# Design review: a helical minibinder against an Mrr-like N-terminal domain

The chemical problem at this site is one of mixed character. The target offers a broad patch of aromatic surface, mostly tryptophan and tyrosine, which calls for nonpolar side chains that can lie against it. Lysines and glutamates ring and interrupt that patch, so a binder that is merely greasy leaves charges and hydrogen-bonding groups unanswered. A good design has to cover the rings and still place the right polar groups at the edges.

The target is the Restriction system protein Mrr-like N-terminal domain-containing protein, from the TACK group; the sequence may be one domain of it.

Target sequence: MSEIVTKTLYDLLRDPEYGSIYAEILKFCREPKTKDEIERFVLEDLKATYEKTKVWPAYFIWELEKAGGLRWEGKWKTTEMGLKLIS

The binder is a minibinder of 94 residues, built mainly from helices.

Starting design: GVTKKDVFNAFKKLVRKNLPEKDAKKIIAKLERERRKVGANPAAHQIFGFLMSLIPDNPKSEKLAKALKAAMDAAQKAGGSLRDFYLALRKAAQ

Folding the sequences together gives this model.
């Protein structure tokens, strides 16, 4: 494929390196969460998986927002689309 | 070529453009304390994630966060290189 394509939420969840982290963030944000809470969750609760990624947790938030899995509503909350894909 | 120092300098200008001096100084100080955590030859998404981590979740920083996200989005459309991100960031900081 030679064209530039924005990754779908489905693509993110199937990512061999990051997919499990994306799924866990979506589960965590079923109830609204701050950026600091999400970052702490990734760095501490997902530490074993996260340490291998070489990226900052804020990158994952941005990818999920862009793909329609998270929405900013004064805090970060998983969208209906995100809930369907992790169920 | 473009270095992480070039990106950091462009980001500092963006911060000063989008925040009152007091708030901008706090973010820039945090950048200076933590910048060694970024590898010598970062990919654009790695340094973008680092920069996003420096921006607090508050209303006065929303304009800055949006500007940084827009620069990264523009960089990805241009090719996704560190140079593409730097140029987008520099333009946003003007």

Everything said here about structure and binding is computed, not measured; whether any of these designs really binds is unknown.

On the target, W56 sits in a loop, A58, Y59 and W62 follow on a helix, and W72 and W76 lie on strands. K35 is at one edge, with E63, E65 and K66 at another. In the starting design, binder helix 3 supplies most of the central contacts: H45 and F48 rest on Y59, F48 also reaches W62, and F50 covers W56. The side chain of Q46 hydrogen-bonds to the backbone of K54. The backbones of M52, S53 and I55 bond to K35, and the loop residue D57 also meets K35 while touching W72. From binder helix 4, K69, M72 and Q76 lie against W62, with K69 pairing with E65 and Q76 bonding to K66. Each candidate below is compared with the current lead, which is the starting design until a swap replaces it.

1. Candidate 1 is a single swap on binder helix 4, A71P. It looks like a better binder than the starting design, by prediction, and becomes the current lead. Neither the old alanine nor the new proline has a steady contact with the target, so the benefit cannot be read from position 71 itself. The visible change is elsewhere: binder H45 gains a hydrogen bond to target Y18. The contacts do not show how a swap on helix 4 leads to a new bond from helix 3. P71 is carried forward.

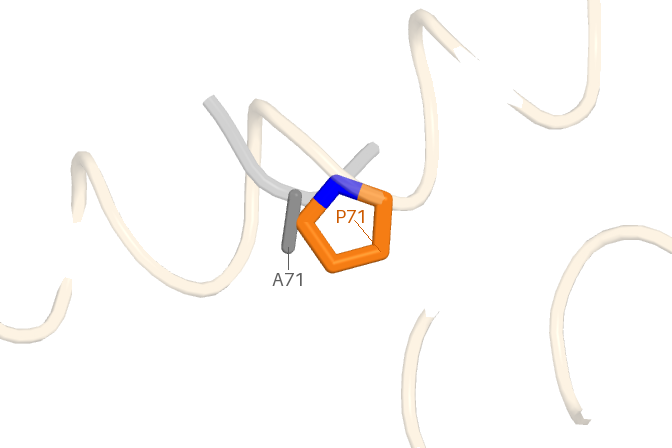
Close-up of A71P, with the old side chain in gray and the new one in orange; target residues would be blue, but none is close enough to be drawn. Dashes in these pictures mark polar contacts in a single prediction; the text follows the consensus of the predictions, so the two can differ.

2. Candidate 2 combines K5E on helix 1, R35K on helix 2 and M52L on helix 3. The predicted verdict is a heavy loss, and the lead stays as it was. In the lead, K5 and R35 have no steady contact with the target, while M52 bonds to target K35 through its backbone. With the three swaps together, the model does not settle on a binding arrangement, so there are no dependable new contacts to read. The old contacts do not explain so large a drop: R35K even keeps its positive charge, and the M52 bond does not come from the side chain that changes. No single swap can be blamed.

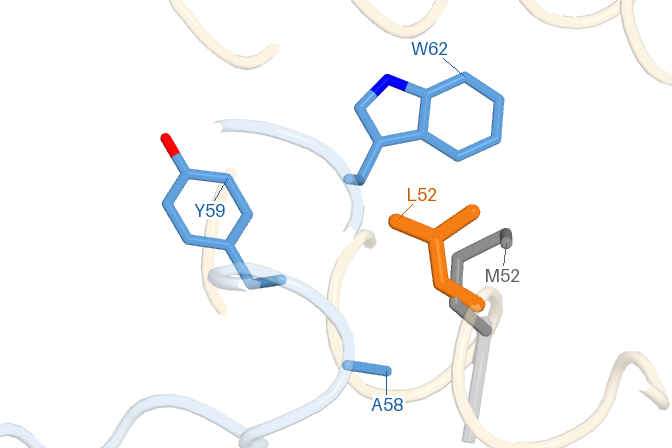
Close-up of M52L, with target residues A58, Y59 and W62.

3. Candidate 3 brings H45M and F48M on helix 3 together with K77Y on helix 4. Judged against the current lead, the trio confers much diminished binding in the predictions, and it is set aside. H45 had been bonding to Y18 and resting on V55 and Y59, F48 had been lying against Y59 and W62, and K77 had only a marginal contact with I4. The modelled variant has no reliable placement on the target. A likely factor is that both methionines give up aromatic rings where the target is itself aromatic, though the share owed to each swap is unknown.

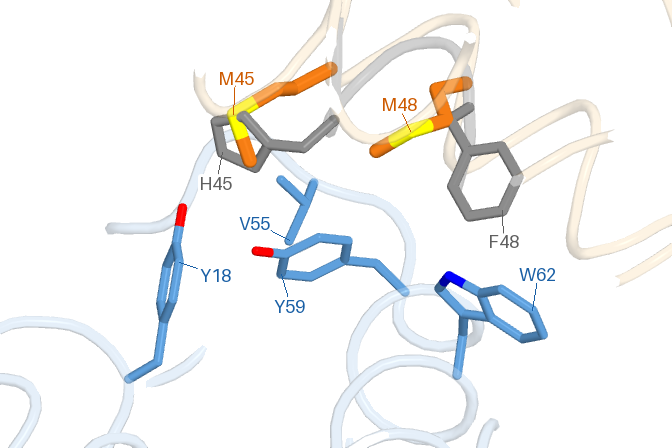
Close-up of H45M and F48M, with target residues Y18, V55, Y59 and W62.

4. Candidate 4 is M52L alone. As long as this swap is made by itself on the current lead, the binder is expected to underperform that lead by a wide margin, so M52 stays. Here the model does give contacts. The backbone bond from position 52 to K35 is gone, and L52 lies against Y59 and W62 instead. Around it, F48 and K69 lose their contact with W62, and K69 also loses its salt bridge with E65. Binder K30 now sits near target K35, two like charges. L68 gains contact with W62 and Q76 gains a bond to E63, but the prediction does not treat these as enough. The new leucine may be competing for W62 with side chains that already used it well.

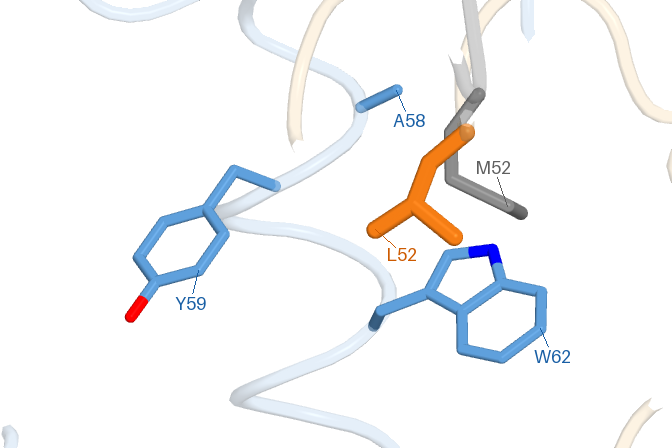
Close-up of M52L, with target residues A58, Y59 and W62.

5. Candidate 5 joins F48H on helix 3 with Q76E and K77V on helix 4. It looks like a far worse binder than the current lead, again by prediction, and is not kept. F48 had been covering Y59 and W62, Q76 had been touching W62 and bonding to K66, and K77 had only brushed I4. The model offers no trustworthy arrangement for the new side chains. One plausible contributor is F48H, which puts a more polar ring where a nonpolar one had met two aromatic residues. The other two swaps may matter as well.

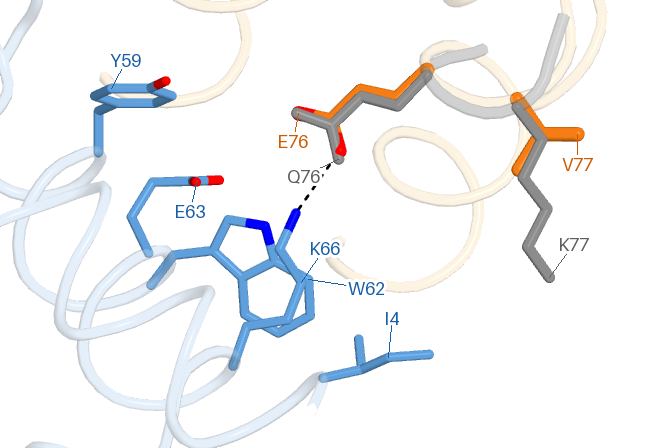
Close-up of Q76E and K77V, with target residues I4, Y59, W62, E63 and K66.

6. Candidate 6 returns to M52L, now with K5E on helix 1 and A74K on helix 4. The predicted verdict is a gain, and all three swaps enter the lead. Positions 5 and 74 have no steady target contact before or after. At position 52, the backbone bond to K35 is lost, and the leucine side chain rests on A58. Q76 adds a bond to E63 while keeping its bond to K66. Nonpolar leucine against nonpolar alanine is a sensible match. Still, M52L alone was predicted to be far worse, so the company it keeps matters, and the contacts do not show what K5E or A74K contributes.

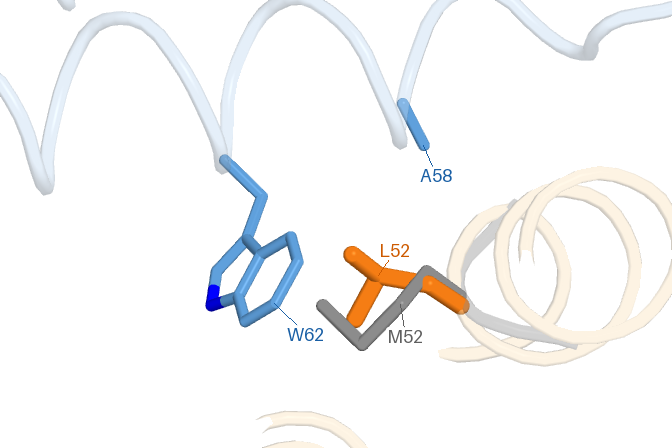
Close-up of M52L, with target residues A58 and W62.

7. Candidate 7 changes two neighbors in a binder loop, D57E and N58D, and adds Y86L on helix 5. Judged against the current lead, the set confers improved binding in the predictions, and all three swaps are carried forward. D57 had been touching K35 and W72 and bonding to W76. E57 keeps all of that, adds packing against W76, and its side chain bonds to the backbone of K35. Positions 58 and 86 have no steady target contact in either version. The longer side chain of glutamate probably helps it reach more of this corner with the same negative charge, although the three swaps were not separated.

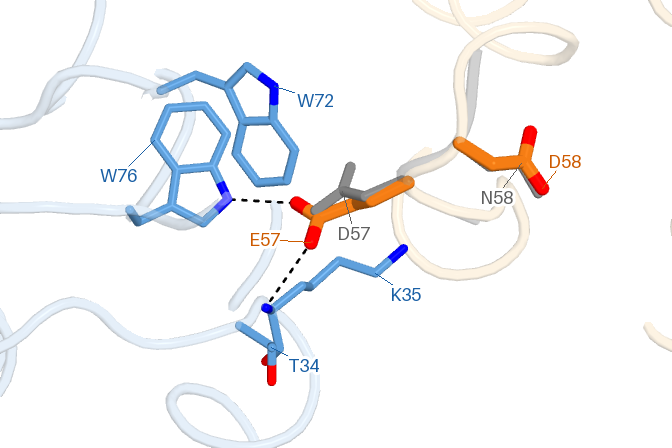
Close-up of D57E and N58D, with target residues T34, K35, W72 and W76.

8. Candidate 8 combines F50W and S53R on helix 3 with E57R in the loop. As long as these three are included, the binder is expected to fall far behind the current lead, which remains unchanged. F50 had been resting on W56, S53 had been bonding to K35 through its backbone, and E57 had been serving K35, W72 and W76. None of these contacts can be confirmed in the variant, because its predicted placement is unreliable. The simplest suspicion is charge: E57R puts a positive side chain where a negative one had faced a lysine. F50W and S53R remain possible causes too.

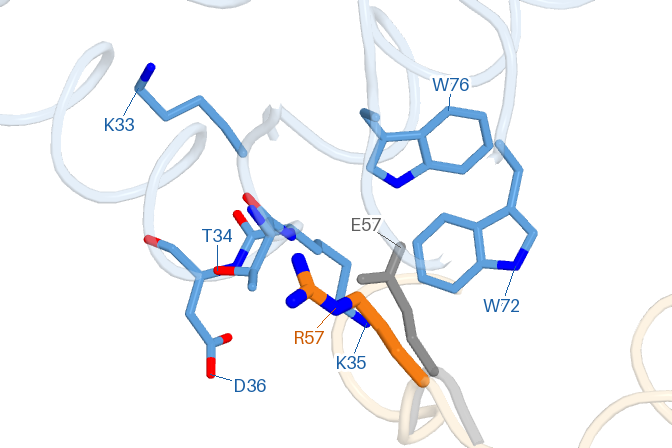
Close-up of E57R, with the variant laid onto the earlier design's pose and target residues K33, T34, K35, D36, W72 and W76.

9. Candidate 9 trims two rings on helix 3, F48L and F50L, and makes Q76R on helix 4. It looks like a worse binder than the current lead in the computed comparison, and the lead stands. L48 still touches Y59 and W62, and L50 still touches W56. R76 forms a salt bridge with E63 and rests on W62 and K66, but the earlier bond to K66 is gone. Elsewhere, K77 pairs with D15 and E17 and the backbone of L52 bonds to K35, while K69 loses its contact with W62. Leucine has no aromatic ring, so its contact with these rings may be less favorable even though the same residues are touched. The extra salt bridges do not rescue the prediction.

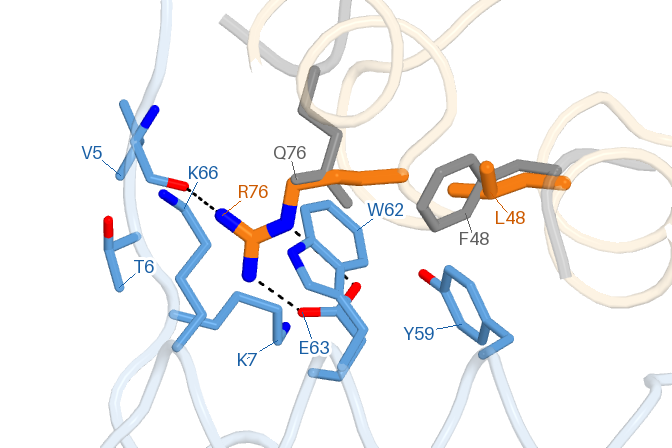
Close-up of Q76R and F48L, with the old binder laid onto the new pose and target residues V5, T6, K7, Y59, W62, E63 and K66.

10. Candidate 10 makes H45D and Q46K on helix 3 and E57D in the loop. The predicted verdict is a large loss, and none of the three is kept. D45 holds on to Y59 but loses Y18 and V55. K46 no longer bonds to the backbone of T53; it lies against K54 and W56. D57 keeps K35 and W72 but loses both its packing and its bond to W76. E62 gains a bond to W72, and Q76 loses its bond to E63. Placing the positive charge of K46 beside target K54 is one likely cost, but the losses are spread over all three positions.

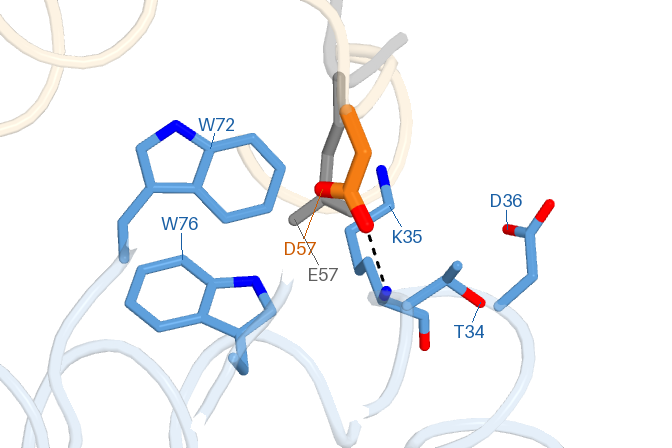
Close-up of E57D, with target residues T34, K35, D36, W72 and W76.

11. Candidate 11 places larger side chains at three positions: F50Y and S53Y on helix 3 and D73W on helix 4. Judged against the current lead, it confers far weaker binding in the predictions, and it is dropped. F50 had been covering W56, S53 had been bonding to K35 through its backbone, and D73 had been touching W62 and pairing with K66. The variant has no settled modelled interface. D73W removes the negative charge that had answered K66, which may be part of the cost, but the other swaps cannot be cleared.

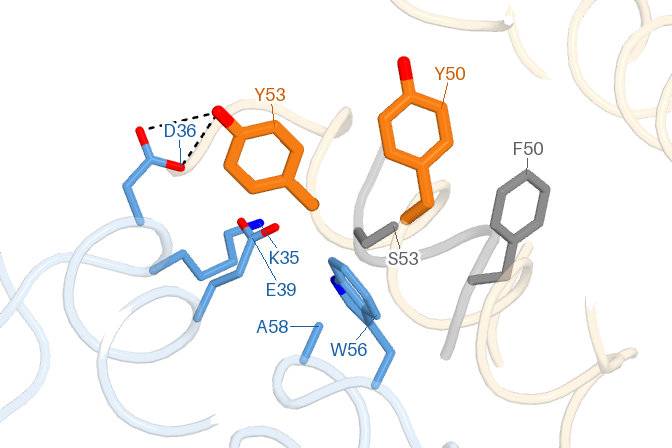
Close-up of S53Y and F50Y, with target residues K35, D36, E39, W56 and A58.

12. Candidate 12 is one small swap on helix 3, Q46N. As long as it is included, the binder is expected to underperform the current lead, so Q46 stays. The side chain's bond moves from the backbone of T53 to the backbone of K54, and its packing on K54 disappears. Neighboring H45 loses its packing on Y18. There are gains, since the L52 backbone bonds to K35 and Q76 bonds to Y59, but the prediction still falls. Asparagine carries the same amide on a shorter side chain, so reduced reach is the likely issue.

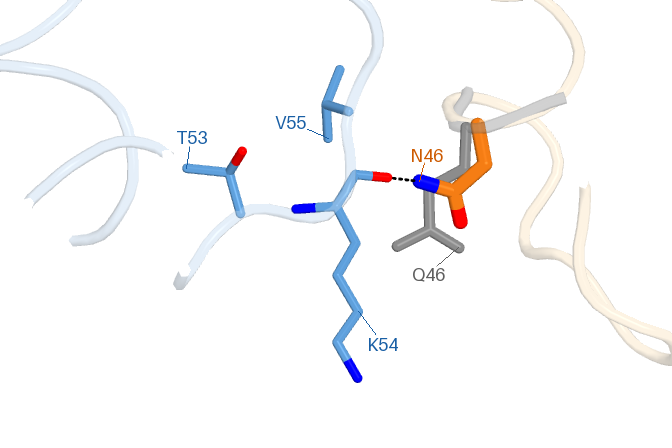
Close-up of Q46N, with target residues T53, K54 and V55.

13. Candidate 13 works along the stretch that faces K35, with S53V on helix 3 and I55L and E57V in the loop. It looks like a far worse binder than the current lead, by prediction, and is left behind. S53 and I55 had each been bonding to K35 through the backbone, while E57 had supplied its charged side chain to K35 and its contacts to W72 and W76. The model cannot place the variant with confidence. Losing the acid beside a lysine is a reasonable suspect, yet this combination does not isolate it.

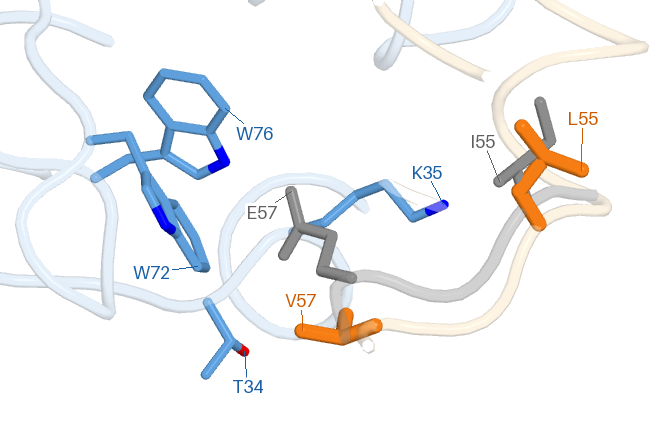
Close-up of E57V and I55L, with the variant laid onto the earlier design's pose and target residues T34, K35, W72 and W76.

14. Candidate 14 is E57V alone. The predicted verdict is a large loss, and E57 is retained. With nothing else changed, the swap is enough to leave the model without a dependable interface. The glutamate had been bonding to the backbone of K35 and to W76, and packing on K35, W72 and W76. Valine has neither the charge nor a side chain able to hydrogen-bond, which probably explains much of the fall.

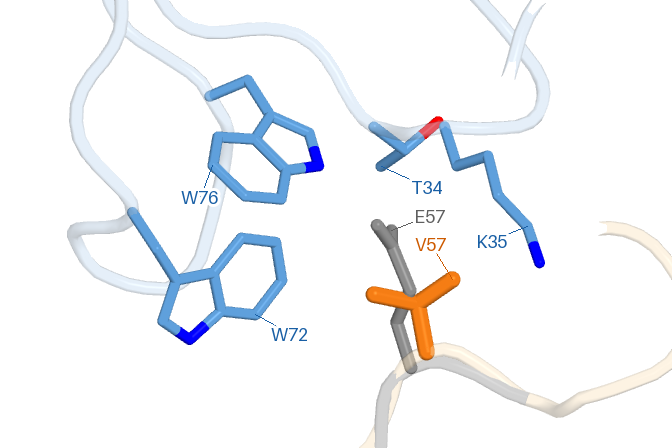
Close-up of E57V, with the variant laid onto the earlier design's pose and target residues T34, K35, W72 and W76.

15. Candidate 15 combines F48V on helix 3, E57S in the loop and K69F on helix 4. Judged against the current lead, it confers greatly diminished binding in the predictions, and the lead is untouched. F48 had been meeting Y59 and W62, E57 had been holding the K35 corner, and K69 had been lying on W62 while pairing with E65. No reliable replacement contacts emerge. Serine is polar but uncharged and short, so it is probably a poor stand-in for E57. The other two swaps also alter working contacts, and the blame cannot be divided.

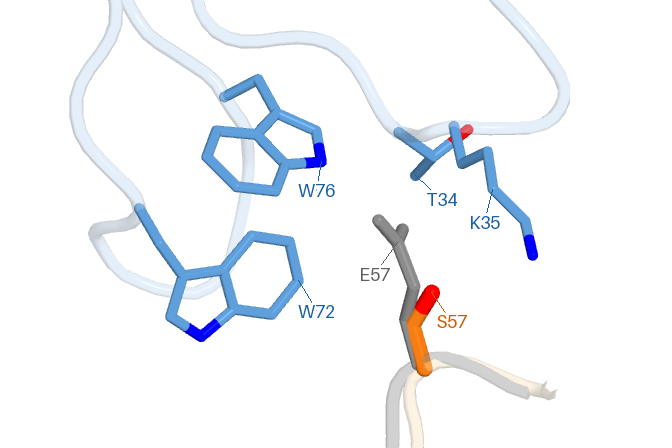
Close-up of E57S, with the variant laid onto the earlier design's pose and target residues T34, K35, W72 and W76.

16. Candidate 16 makes G49Y and S53L on helix 3 and I55D in the loop. As long as all three are present, the binder is expected to trail the current lead badly, and none is adopted. G49 had been only marginally in contact with W56, A58 and Y59, while S53 and I55 had been bonding to K35 through their backbones. The predicted complex is not dependable enough to show what replaces them. Tyrosine is far larger than glycine, so crowding near the target is a fair inference, though not an isolated one.

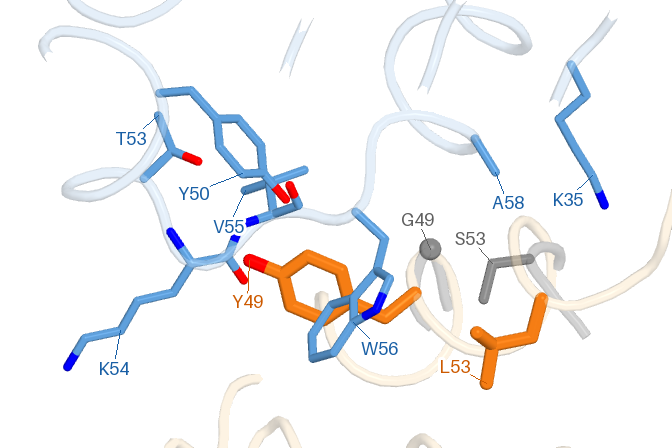
Close-up of G49Y and S53L, with the variant laid onto the earlier design's pose and target residues K35, Y50, T53, K54, V55, W56 and A58.

17. Candidate 17 replaces two polar side chains and a glycine with nonpolar ones: H45I and G49L on helix 3, Q76M on helix 4. It looks like a much worse binder than the current lead in the modelling, and it goes no further. H45 had been bonding to Y18 and resting on Y18, V55 and Y59. Q76 had been touching W62 and bonding to E63 and K66. G49 had only a slight contact with the target. The variant has no convincing bound arrangement. Isoleucine and methionine cannot make the side-chain hydrogen bonds that were there, which may account for some of the loss.

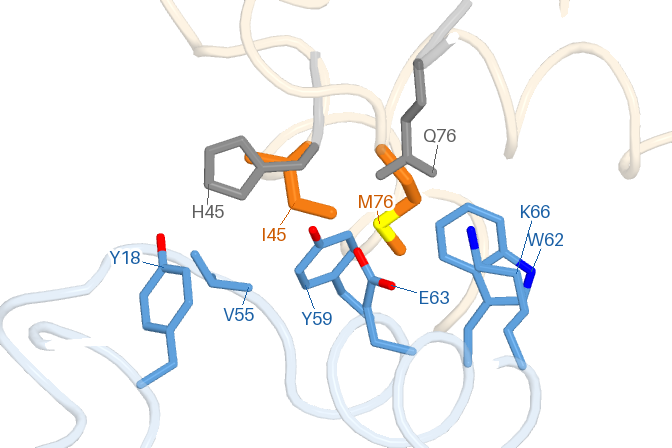
Close-up of Q76M and H45I, with the variant laid onto the earlier design's pose and target residues Y18, V55, Y59, W62, E63 and K66.

18. Candidate 18 pairs Q46P and F48Y on helix 3 with Q76G on helix 4. The predicted verdict is a large loss, and the lead holds. Q46 had been bonding to the backbone of T53 and packing on K54, F48 had been covering Y59 and W62, and Q76 had been serving W62, E63 and K66. None of this can be traced with confidence in the variant. Proline and glycine both lack the amide side chain that glutamine used, a probable cost at two positions, while the effect of F48Y stays unresolved.

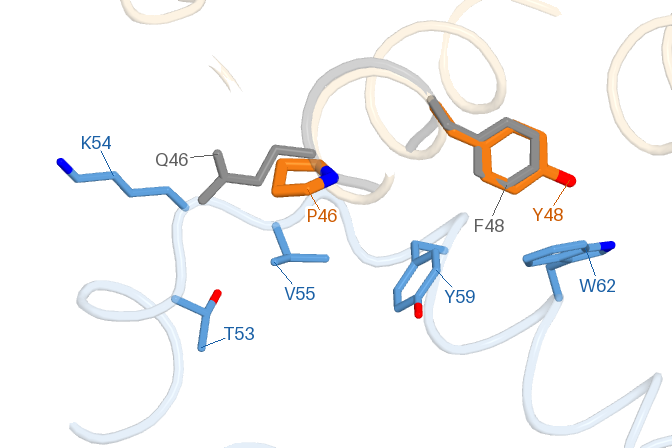
Close-up of Q46P and F48Y, with the variant laid onto the earlier design's pose and target residues T53, K54, V55, Y59 and W62.

19. Candidate 19 is H45S alone, on helix 3. Judged against the current lead, it confers diminished binding in the predictions, so H45 stays. S45 still touches Y59, but the bond to Y18 and the packing on Y18 and V55 are gone. The L52 backbone gains a bond to K35, which does not make up the difference. Serine is smaller and has no ring, so it likely covers too little of this aromatic neighborhood.

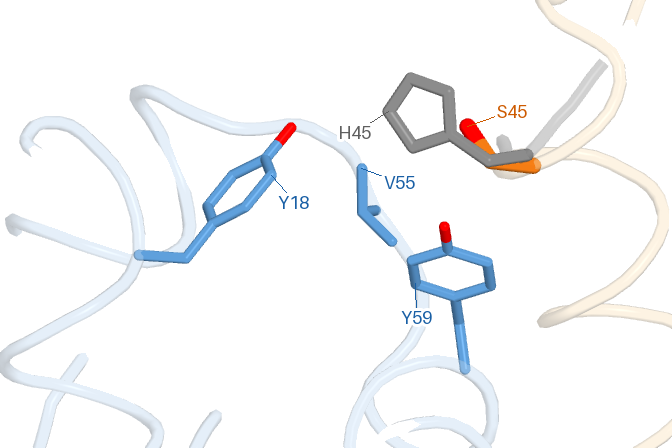
Close-up of H45S, with target residues Y18, V55 and Y59.

The overall best is therefore the lead set by candidate 7, which carries A71P, K5E, M52L, A74K, D57E, N58D and Y86L. It is predicted to be far better than the starting design, with a confidently modelled interface.

Final design: GVTKEDVFNAFKKLVRKNLPEKDAKKIIAKLERERRKVGANPAAHQIFGFLLSLIPEDPKSEKLAKALKAPMDKAQKAGGSLRDFLLALRKAAQ

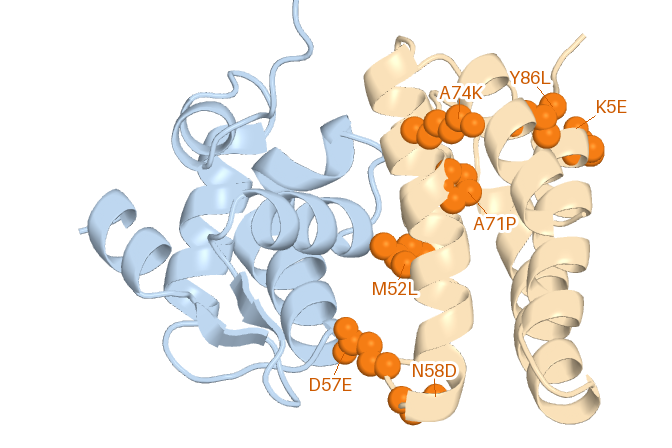
The whole final complex, with the target in pale blue, the binder in pale orange, and the side chains that differ from the start shown as orange spheres.

What this target wants from a binder, as far as the predictions favor anything, is aromatic cover in the middle and well-matched polar groups around it. The clearest lesson is at binder position 57. An acid suits the corner formed by K35, W72 and W76, and glutamate is the favored choice. Valine alone is predicted to be very costly, and arginine and serine appear only in losing combinations. Aspartate served in the earlier leads, so it is workable, but it accompanies a loss when put back.

At position 45, histidine is favored because it meets Y18, V55 and Y59 together; serine alone falls short, and aspartate, isoleucine and methionine all sit in losing sets. At position 46, glutamine's length and amide both seem useful, since even asparagine is predicted to be worse. Keep phenylalanine at 48 and 50, facing Y59 and W62 and facing W56. Every replacement tried there loses, though always alongside other swaps, so the individual costs are unknown.

On helix 4, the predictions favor keeping K69 near E65, D73 near K66, and Q76 where it can reach W62, E63 and K66. Again, the evidence against replacements comes only from combinations. G49 and S53 are best left small for now, with the same doubt. Leucine at 52 is favored only in the right context: alone it was a large predicted loss, and with K5E and A74K it was part of a gain.

Avoid trading matched charges for greasy side chains, placing positive charge against K35 or K54, and counting contacts as if they were all equal. Several losing candidates gained a backbone bond to K35 or a new salt bridge and were still predicted to be worse. Finally, some helpful swaps, A71P above all, touch nothing on the target, so positions away from the interface deserve testing too, even when the contacts cannot say why they help.